# An antibody Fv against an ArnR1-like winged helix-turn-helix protein

The starting design is an antibody Fv whose position on its target cannot be predicted with confidence. That target is an ArnR1-like winged helix-turn-helix domain-containing protein from Nitrososphaerota, possibly just one domain of it. All structures and binding effects here are model predictions, and experiments might show otherwise.

Target: MLYRDRIYIIKDVILKLVEYGELNHTALVSFCGLNMTKHKALIEDLETKQLITRNQILVGKRAITIYKPSSKGIEFCKSILEPYENMFPRVVSGVR

Starting design: VH: QITLKESGPTLVKPTQTLTLTCTVSGFSLTDRNVHWIRQPPGKALEWLGVIRVSGIPSYNAAFMSRLTITKDNSKNQVVLTMNNMDPVDTATYYCARGGKRVPGFGYWGQGTLVTVSS VL: DIQMTQSPSSLSASVGDRVTITCKASQDDGILLAWYQQKPGKAPKLLIYDASSRATGVPDRFSGSGYGTDFTFTISSLQPEDIATYFCQQLDDPPYTFGQGTKLEIK

Predicted structure:
Amino acid sequence: MLYRDRIYIIKDVILKLVEYGELNHTALVSFCGLNMTKHKALIEDLETKQLITRNQILVGKRAITIYKPSSKGIEFCKSILEPYENMFPRVVSGVR
Amino acid sequence: QITLKESGPTLVKPTQTLTLTCTVSGFSLTDRNVHWIRQPPGKALEWLGVIRVSGIPSYNAAFMSRLTITKDNSKNQVVLTMNNMDPVDTATYYCARGGKRVPGFGYWGQGTLVTVSS
Amino acid sequence: DIQMTQSPSSLSASVGDRVTITCKASQDDGILLAWYQQKPGKAPKLLIYDASSRATGVPDRFSGSGYGTDFTFTISSLQPEDIATYFCQQLDDPPYTFGQGTKLEIK
């Protein structure tokens, strides 16, 4: 089980959405290396805080969840998360 | 180098179906969404739709009944099909993708003018 | 759909002038906004994303600001090569709509 501090997961989620513009749920989980059970509450919390945006689209009768970056999330990365990681870089797993 | 290039017919008669191909290079369609945008002469840009990395499209509701966007990842091609063309559909058609780590459209094709007339 | 209303529709200014263009969204939630420059016969070029961040390689004279529904694009000192049409775009909710554009001319 790979562990990543919550603050770095938040940054990775926001920046992946910025990079791709929008992602469905499966792609977001895959590209960010998330665990569907463990990180579900985190993704919901980001949406609730408006750090990411969640929409539903219809493909036929199926509702598909699409995530997008938000302006608040981008500003949070620029103002808080990037300075934080510059000061306290994430540690590569398996060192120390 | 990232490029997008639109190709297809430049003249279409009313009621005919338009098919345009966007050929991409320098990136994979498995890694980036691609959008279609058009611009009638002297008018504002209109977003038509997107084909996502997953293959799931979304369309502007104004065009949804006659618009289809598909892709072939192995051929690096995104295809726009628009049925029942009308003279008001005369426009330059662009494909575009997001910029590197930016939400706006940072990469555009050169565009192709499609004229719809008798 | 979110409508983007841009003003003025055209603008004439002298080299060295400060130019201001505004864009208003029809909905009042935080808008993910971009600004583009388009020269005749060319595709748009992204200048500003997320209302205020310059895209790579964009000169410092171009800036943007705004929150909510009201956004401003500024050229601090107009240059001859800045003759173009300028567009805003919202990227918050599809369809990702554009403003009508502002044609900028040099006196």
């Amino acid at each position: 089980m790979l562990y990543r501090d919550r603050i770095y997961i938040i940054k990775d989620v926001i920046l992946k959405l910025v990079e791709y513009g929008e992602l469905n749920h499966t792609a977001l989980v895959s590209f960010c290396g998330l665990n569907m059970t463990k990180h579900k509450a985190l993704i919901e919390d980001l949406e609730t805080k408006q750090l990411i945006t969640r929409n539903q689209i219809l493909v036929g009768k199926r509702a598909i969840t699409i995530y997008k970056p938000s302006s608040k999330g981008i500003e949070f990365c620029k103002s808080i998360l990037e300075p934080y990681e510059n000061m306290f870089p994430r540690v590569v797993s398996g060192v120390r | 180098q990232i490029t997008l290039k639109e190709s297809g017919p430049t003249l279409v008669k009313p009621t005919q179906t338009l098919t345009l191909t966007c050929t991409v290079s320098g990136f994979s369609l498995t890694d980036r969404n691609v959008h279609w945008i058009r611009q009638p002469p002297g008018k504002a840009l209109e977003w038509l739709g997107v084909i996502r990395v997953s293959g799931i499209p979304s369309y502007n509701a104004a065009f949804m009944s006659r618009l289809t966007i598909t892709k072939d990842n192995s051929k690096n091609q995104v295809v726009l099909t628009m049925n029942n063309m009308d003279p008001v559909d005369t426009a330059t058609y662009y494909c575009a993708r997001g910029g590197k780590r930016v939400p706006g459209f940072g990469y555009w094709g050169q565009g192709t003018l499609v004229t719809v007339s008798s | 759909d979110i409508q983007m209303t841009q003003s003025p529709s055209s603008l004439s200014a002298s080299v060295g002038d400060r130019v201001t263009i505004t864009c208003k969204a029809s909905q009042d939630d935080g808008i993910l906004l971009a600004w583009y420059q388009q020269k005749p016969g060319k595709a748009p070029k992204l200048l500003i994303y997320d209302a205020s961040s310059r895209a790579t390689g964009v000169p410092d004279r171009f800036s943007g600001s705004g929150y909510g529904t009201d956004f401003t694009f500024t050229i601090s000192s107009l240059q001859p090569e800045d003759i173009a049409t300028y567009f805003c775009q919202q990227l918050d909710d599809p369809p990702y709509t554009f403003g009508q554009g502002t044609k900028l001319e040099i006196k």

The prefixes H: and L: mark the binder's heavy and light chains, and unprefixed residues belong to the target. Numbering is sequential along each chain rather than by an antibody scheme. Each variant is built on and compared with the current lead, initially the starting design.

## CDR-H2, CDR-H3 and the light-chain loops

Predicted affinity following H:Arg101→Lys/L:Asp93→Phe is lower. CDR-H3 keeps its positive charge, while CDR-L3 trades an acid for an aromatic ring. Neither design has a reliable pose, so contacts cannot explain the decline.

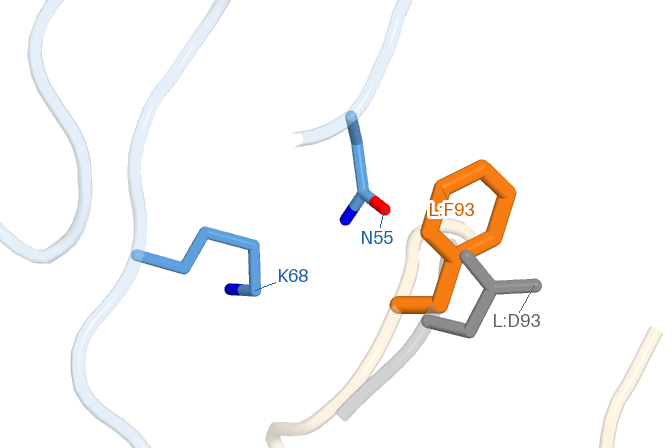
L:Asp93→Phe is shown with target Asn55 and Lys68, with the old side chain gray, the new one orange and target residues blue. Each close-up shows one of several predicted models, with close polar atoms joined by dashes; only those that persist from model to model count as bonds in the text.

With L:Ser52→Gly/L:Tyr96→Asp, modelled binding worsens. Glycine may loosen CDR-L2, and aspartate puts a charge in place of a ring in CDR-L3, but the placement is too uncertain to check either idea.

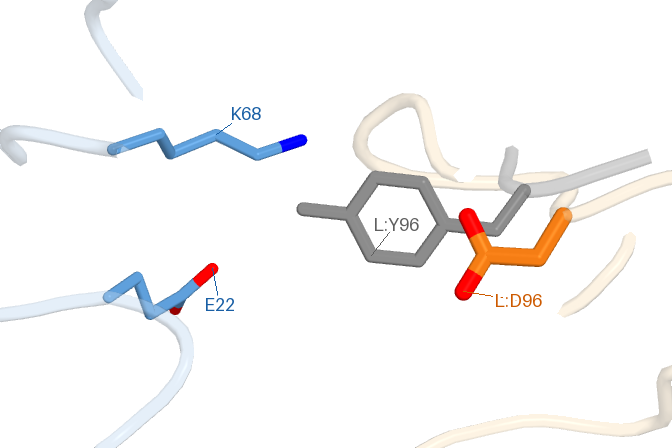
L:Tyr96→Asp is shown with target Glu22 and Lys68.

H:Ser54→Arg/L:Tyr96→Val is predicted to disfavor complex formation. Again no dependable pose emerges. Both variants that remove L:Tyr96 fall behind, which hints that the ring is useful, although each carries another replacement.

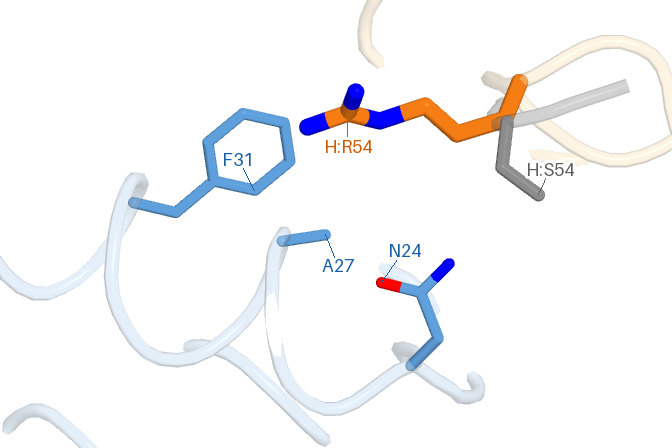
H:Ser54→Arg is shown with target Asn24, Ala27 and Phe31.

Computed affinity after H:Arg52→Phe/H:Arg101→Ser turns out lower. CDR-H2 and CDR-H3 each lose a positive charge that could pair with a target acid, though no trustworthy contacts are available to confirm this.

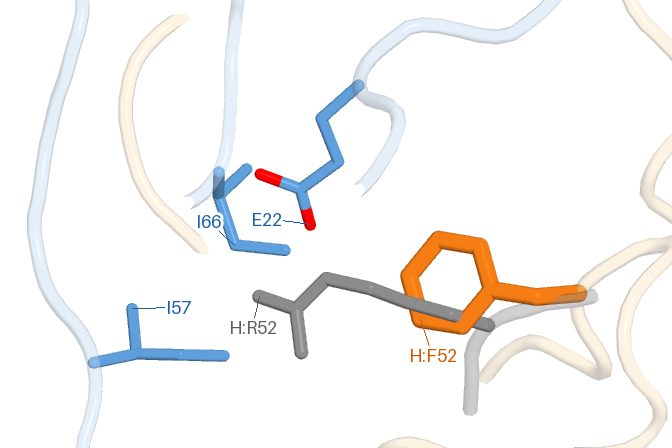
H:Arg52→Phe is shown with target Glu22, Ile57 and Ile66.

For H:Arg52→Glu/H:Val102→Phe, the prediction is that binding worsens. The variant reverses a charge in CDR-H2 and adds bulk to CDR-H3. Its position remains unresolved, and the starting design stays the current lead.

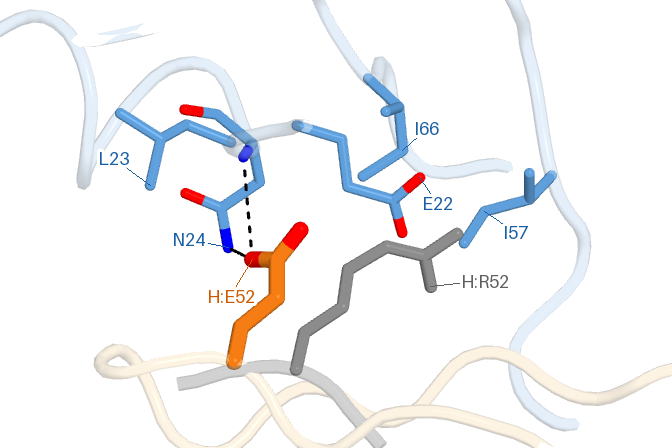
H:Arg52→Glu is shown with target Glu22, Leu23, Asn24, Ile57 and Ile66.

H:Ser54→Tyr/L:Pro94→Glu is expected to favor complex formation, and this variant becomes the current lead. The Fv now takes a defined position, with H:Tyr54 lying against Leu23, Asn24 and Ala27. L:Glu94 sits near the like charge of Glu22, which should be unfavorable. The larger packing surface of tyrosine is thus the more plausible source of the gain, but neither replacement is tested alone.

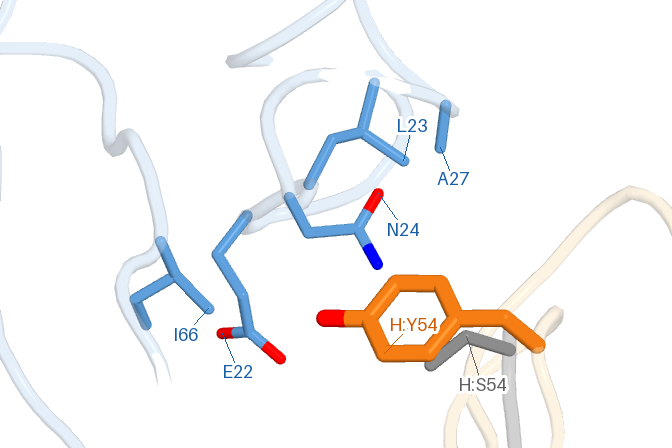
H:Ser54→Tyr is shown with target Glu22, Leu23, Asn24, Ala27 and Ile66.

## The surface around target Val18 and Glu22

Predicted affinity following H:Arg52→Phe/H:Arg101→Ser/L:Asp92→Tyr is far lower. In the current lead, H:Arg52 forms a salt bridge with Glu22, H:Arg101 grazes Leu15, Val18 and Glu19, and L:Asp92 makes a backbone hydrogen bond to Lys68. The variant has no settled pose. Phenylalanine cannot replace the salt bridge, which may account for part of the drop.

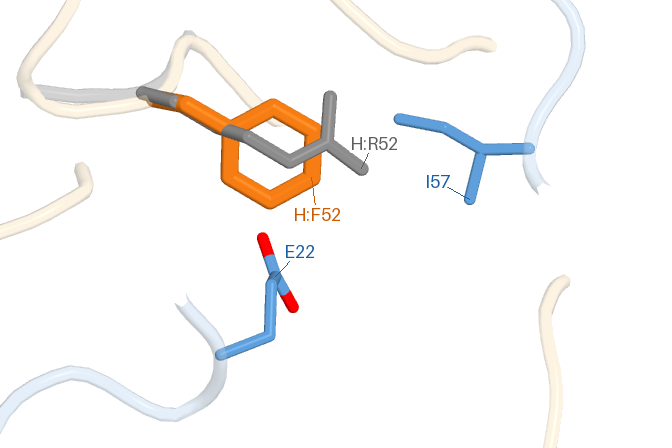
H:Arg52→Phe is shown with target Glu22 and Ile57, with the variant laid onto the earlier design's pose.

With H:Arg101→Pro/H:Pro103→Tyr, modelled binding worsens sharply. Beforehand, H:Arg101 makes only light contact and H:Pro103 rests on Ile74; afterwards, the Fv cannot be placed reliably. Because proline restricts the backbone, adding one and removing another may reshape CDR-H3.

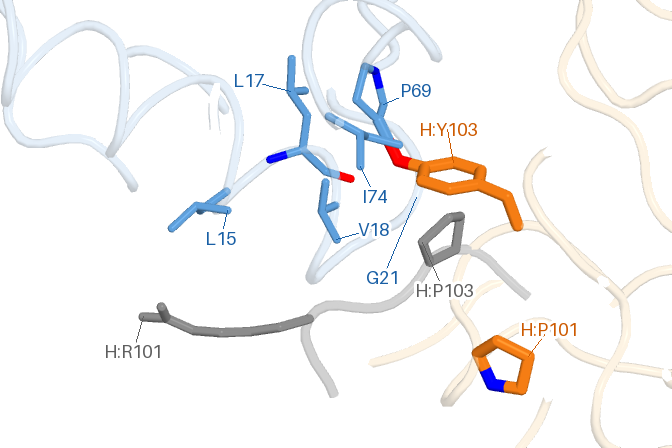
H:Arg101→Pro/H:Pro103→Tyr is shown with target Leu15, Leu17, Val18, Gly21, Pro69 and Ile74.

H:Ile56→Asp/L:Leu32→Tyr is predicted to strongly disfavor complex formation. H:Ile56 packs against Val59 and L:Leu32 against Ser71 in the current lead, whereas the variant's pose is uncertain. Aspartate is a poor partner for a nonpolar valine, and tyrosine may be too large for the leucine's space.

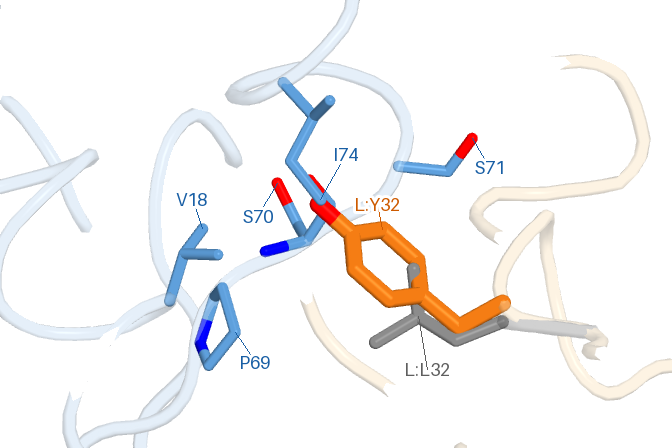
L:Leu32→Tyr is overlaid on the earlier design's pose, with target Val18, Pro69, Ser70, Ser71 and Ile74.

## Target Glu19, Tyr20 and their neighbors

Computed affinity after H:Asp31→Asn/L:Asp29→Ile turns out higher, and both replacements carry forward. H:Asn31 keeps the backbone hydrogen bond to Tyr20, while L:Ile29 brushes Ser71 where aspartate had no lasting contact. Elsewhere, H:Ile56 gains packing on Ile64, H:Pro103 shifts from Ile74 to Val18, and L:Ile31 gains a backbone hydrogen bond to Ser71. H:Tyr54 loses its packing on Ala27, as does L:Leu32 on Ser71. The replaced residues add little contact themselves, so shedding two negative charges may help indirectly.

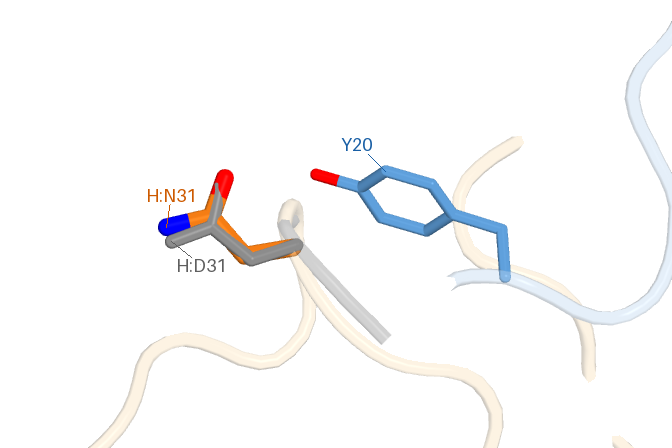
H:Asp31→Asn is shown with target Tyr20.

For H:Asn31→Asp/H:Lys100→Gly, the prediction is weaker binding. The backbone hydrogen bond to Tyr20 fades to a light touch from H:Asp31. H:Lys100 packs against Glu19, but glycine only skims Val18 and Glu19. L:Leu32 regains Ser71, while L:Ile31 comes off Ile74. The restored acid, a more flexible CDR-H3, or both could be responsible.

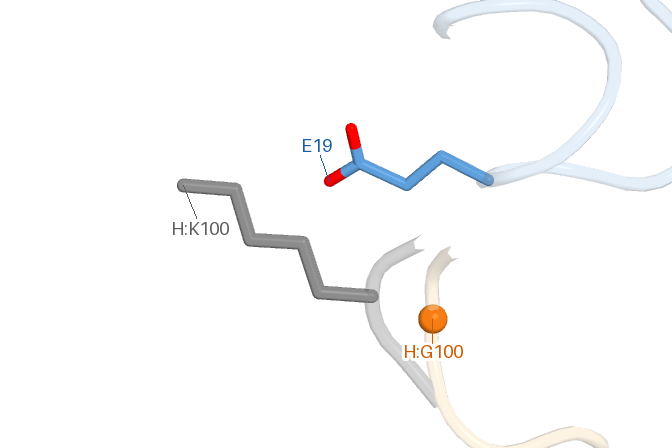
H:Lys100→Gly is shown with target Glu19.

H:Val53→Ile/H:Gly98→Arg is expected to favor complex formation and joins the current lead. H:Arg98 reaches Gly21, where glycine made no stable contact. H:Ile53 exchanges valine's packing on Tyr20 for glancing contact with Leu23 and Phe31. Framework residue L:Tyr67 now packs and hydrogen-bonds with Glu75, and L:Leu32 returns to Ser71, although packing is lost between H:Ile56 and Ile64 and between L:Ile31 and Ser71. The benefit may therefore be spread across both chains.

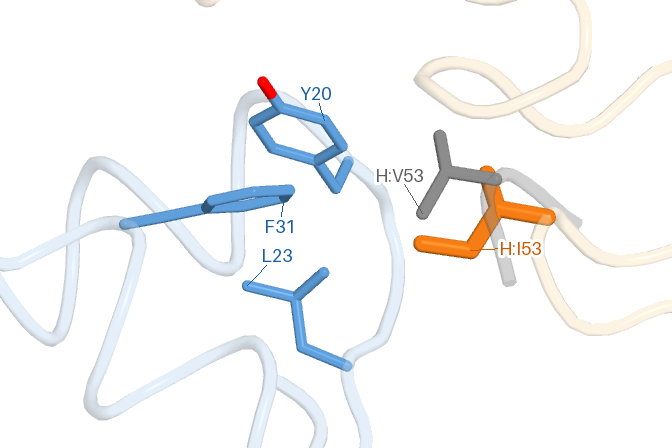
H:Val53→Ile is shown with target Tyr20, Leu23 and Phe31.

Predicted affinity following H:Asn31→Leu/H:Arg52→Lys is lower. H:Leu31 sits against Phe31, whereas asparagine by now only grazes Tyr20 and Phe31. H:Lys52 keeps the packing and salt bridge with Glu22 but lacks arginine's contact with Ile57. L:Asp50 also loses its packing and salt bridge with Lys78. These losses seem to outweigh the added nonpolar contact.

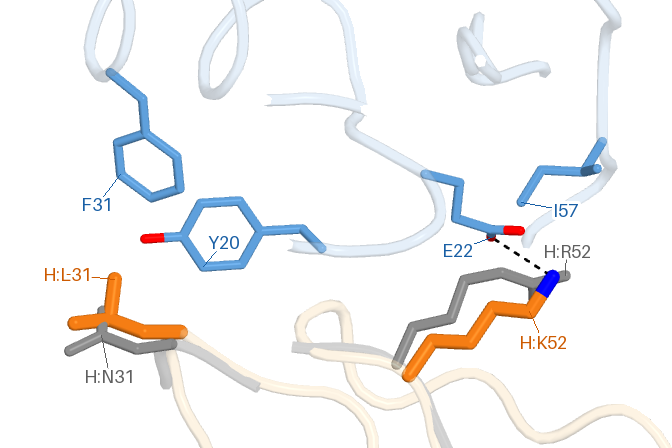
H:Asn31→Leu/H:Arg52→Lys is shown with target Tyr20, Glu22, Phe31 and Ile57.

## The Glu22 loop and the Ser71–Lys78 helix

With H:Tyr54→Met/H:Lys100→Ser/L:Glu94→Lys, modelled binding improves, and all three replacements are kept. L:Lys94 forms a salt bridge with Glu22, where glutamate put like charges together. H:Met54 preserves the packing on Asn24, and H:Ser100 gives up a faint contact with Glu19. H:Asn33 gains a hydrogen bond to the Glu22 backbone, H:Ile56 regains Ile64, and L:Asp93 forms a salt bridge with Lys68, while H:Arg32 stops packing on Glu19. Turning repulsion into attraction is the simplest explanation, though the charge reversal is not isolated.

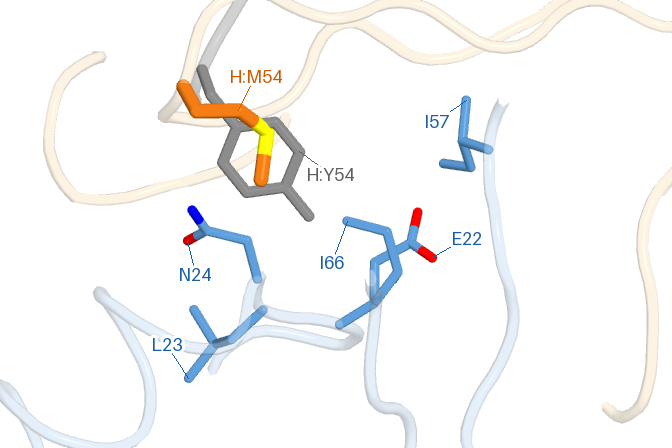
H:Tyr54→Met is shown with target Glu22, Leu23, Asn24, Ile57 and Ile66.

H:Arg98→Asn/L:Asp50→Tyr is predicted to disfavor complex formation. H:Asn98 hydrogen-bonds to the Glu19 backbone instead of resting on Gly21. L:Tyr50 lies against Ile74 and Lys78 but cannot form aspartate's salt bridge with that lysine. H:Met54 picks up Leu23 and H:Ile56 picks up Ile57, while H:Asn33 loses its bond to the Glu22 backbone. The extra packing apparently does not repay the lost polar interactions.

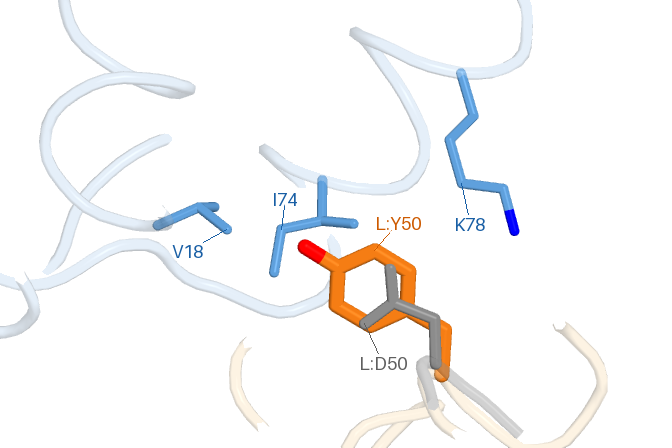
L:Asp50→Tyr is shown with target Val18, Ile74 and Lys78.

Computed affinity after L:Ile31→Ser/L:Leu32→Thr turns out far lower. In the current lead, L:Ile31 covers Ile74 and Glu75 and makes a backbone hydrogen bond to Ser71, against which L:Leu32 packs. L:Ser31 merely brushes Ile74 and Lys78, and L:Thr32 scarcely reaches Ile74. L:Tyr67 also loses Glu75, and H:Asn33 loses its bond to the Tyr20 backbone. The small polar side chains probably cover the helix too poorly to keep the Fv seated as before.

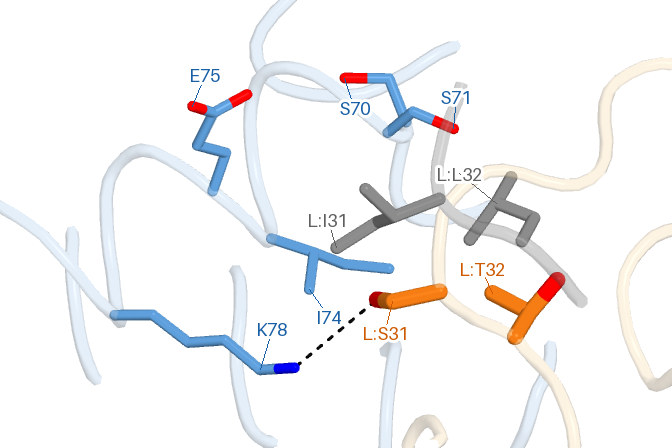
L:Ile31→Ser/L:Leu32→Thr is shown with target Ser70, Ser71, Ile74, Glu75 and Lys78.

## The whole interface

The best design overall is the variant that introduces H:Tyr54→Met/H:Lys100→Ser/L:Glu94→Lys. Relative to the start, it carries H:Asp31→Asn/H:Val53→Ile/H:Ser54→Met/H:Gly98→Arg/H:Lys100→Ser and L:Asp29→Ile/L:Pro94→Lys. Its predicted binding is far better than that of the start, and its interface is modelled with confidence.

Final design: VH: QITLKESGPTLVKPTQTLTLTCTVSGFSLTNRNVHWIRQPPGKALEWLGVIRIMGIPSYNAAFMSRLTITKDNSKNQVVLTMNNMDPVDTATYYCARRGSRVPGFGYWGQGTLVTVSS VL: DIQMTQSPSSLSASVGDRVTITCKASQDIGILLAWYQQKPGKAPKLLIYDASSRATGVPDRFSGSGYGTDFTFTISSLQPEDIATYFCQQLDDKPYTFGQGTKLEIK

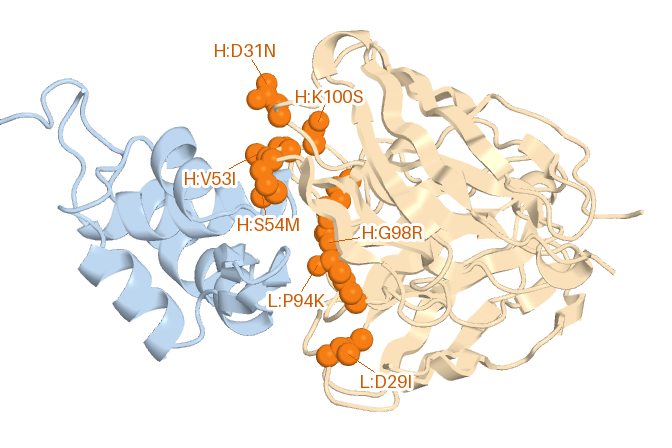
The final complex is shown with the target pale blue, the binder pale orange and side chains that differ from the start as orange spheres.

Around the target's Glu19–Asn24 stretch, the predictions favor positive charge and hydrogen bonding. H:Arg52 and L:Lys94 pair with Glu22, H:Arg32 pairs with Glu19 and bonds to Tyr20, and H:Arg98 rests on Gly21. The small polar H:Asn33 bonds to the backbone of Tyr20 and Glu22. Alongside these, sizeable uncharged side chains supply packing: H:Ile53 on Phe31, H:Met54 on Asn24, and H:Ile56 on Val59 and Ile64.

On the light-chain side, the predictions favor aliphatic L:Ile31 and L:Leu32 against the helix, with L:Tyr67 on Glu75. Acids suit the target's lysines: L:Asp50 pairs with Lys78 and L:Asp93 with Lys68, supported by hydrogen bonds from L:Ser53 and the L:Asp92 backbone, respectively.

They argue against an acid beside Glu22, replacing H:Arg52, trading a salt bridge for more packing, moving the proline in CDR-H3, and putting small polar or charged residues at the aliphatic contacts. Every variant combines replacements, so these preferences for individual positions remain inferences.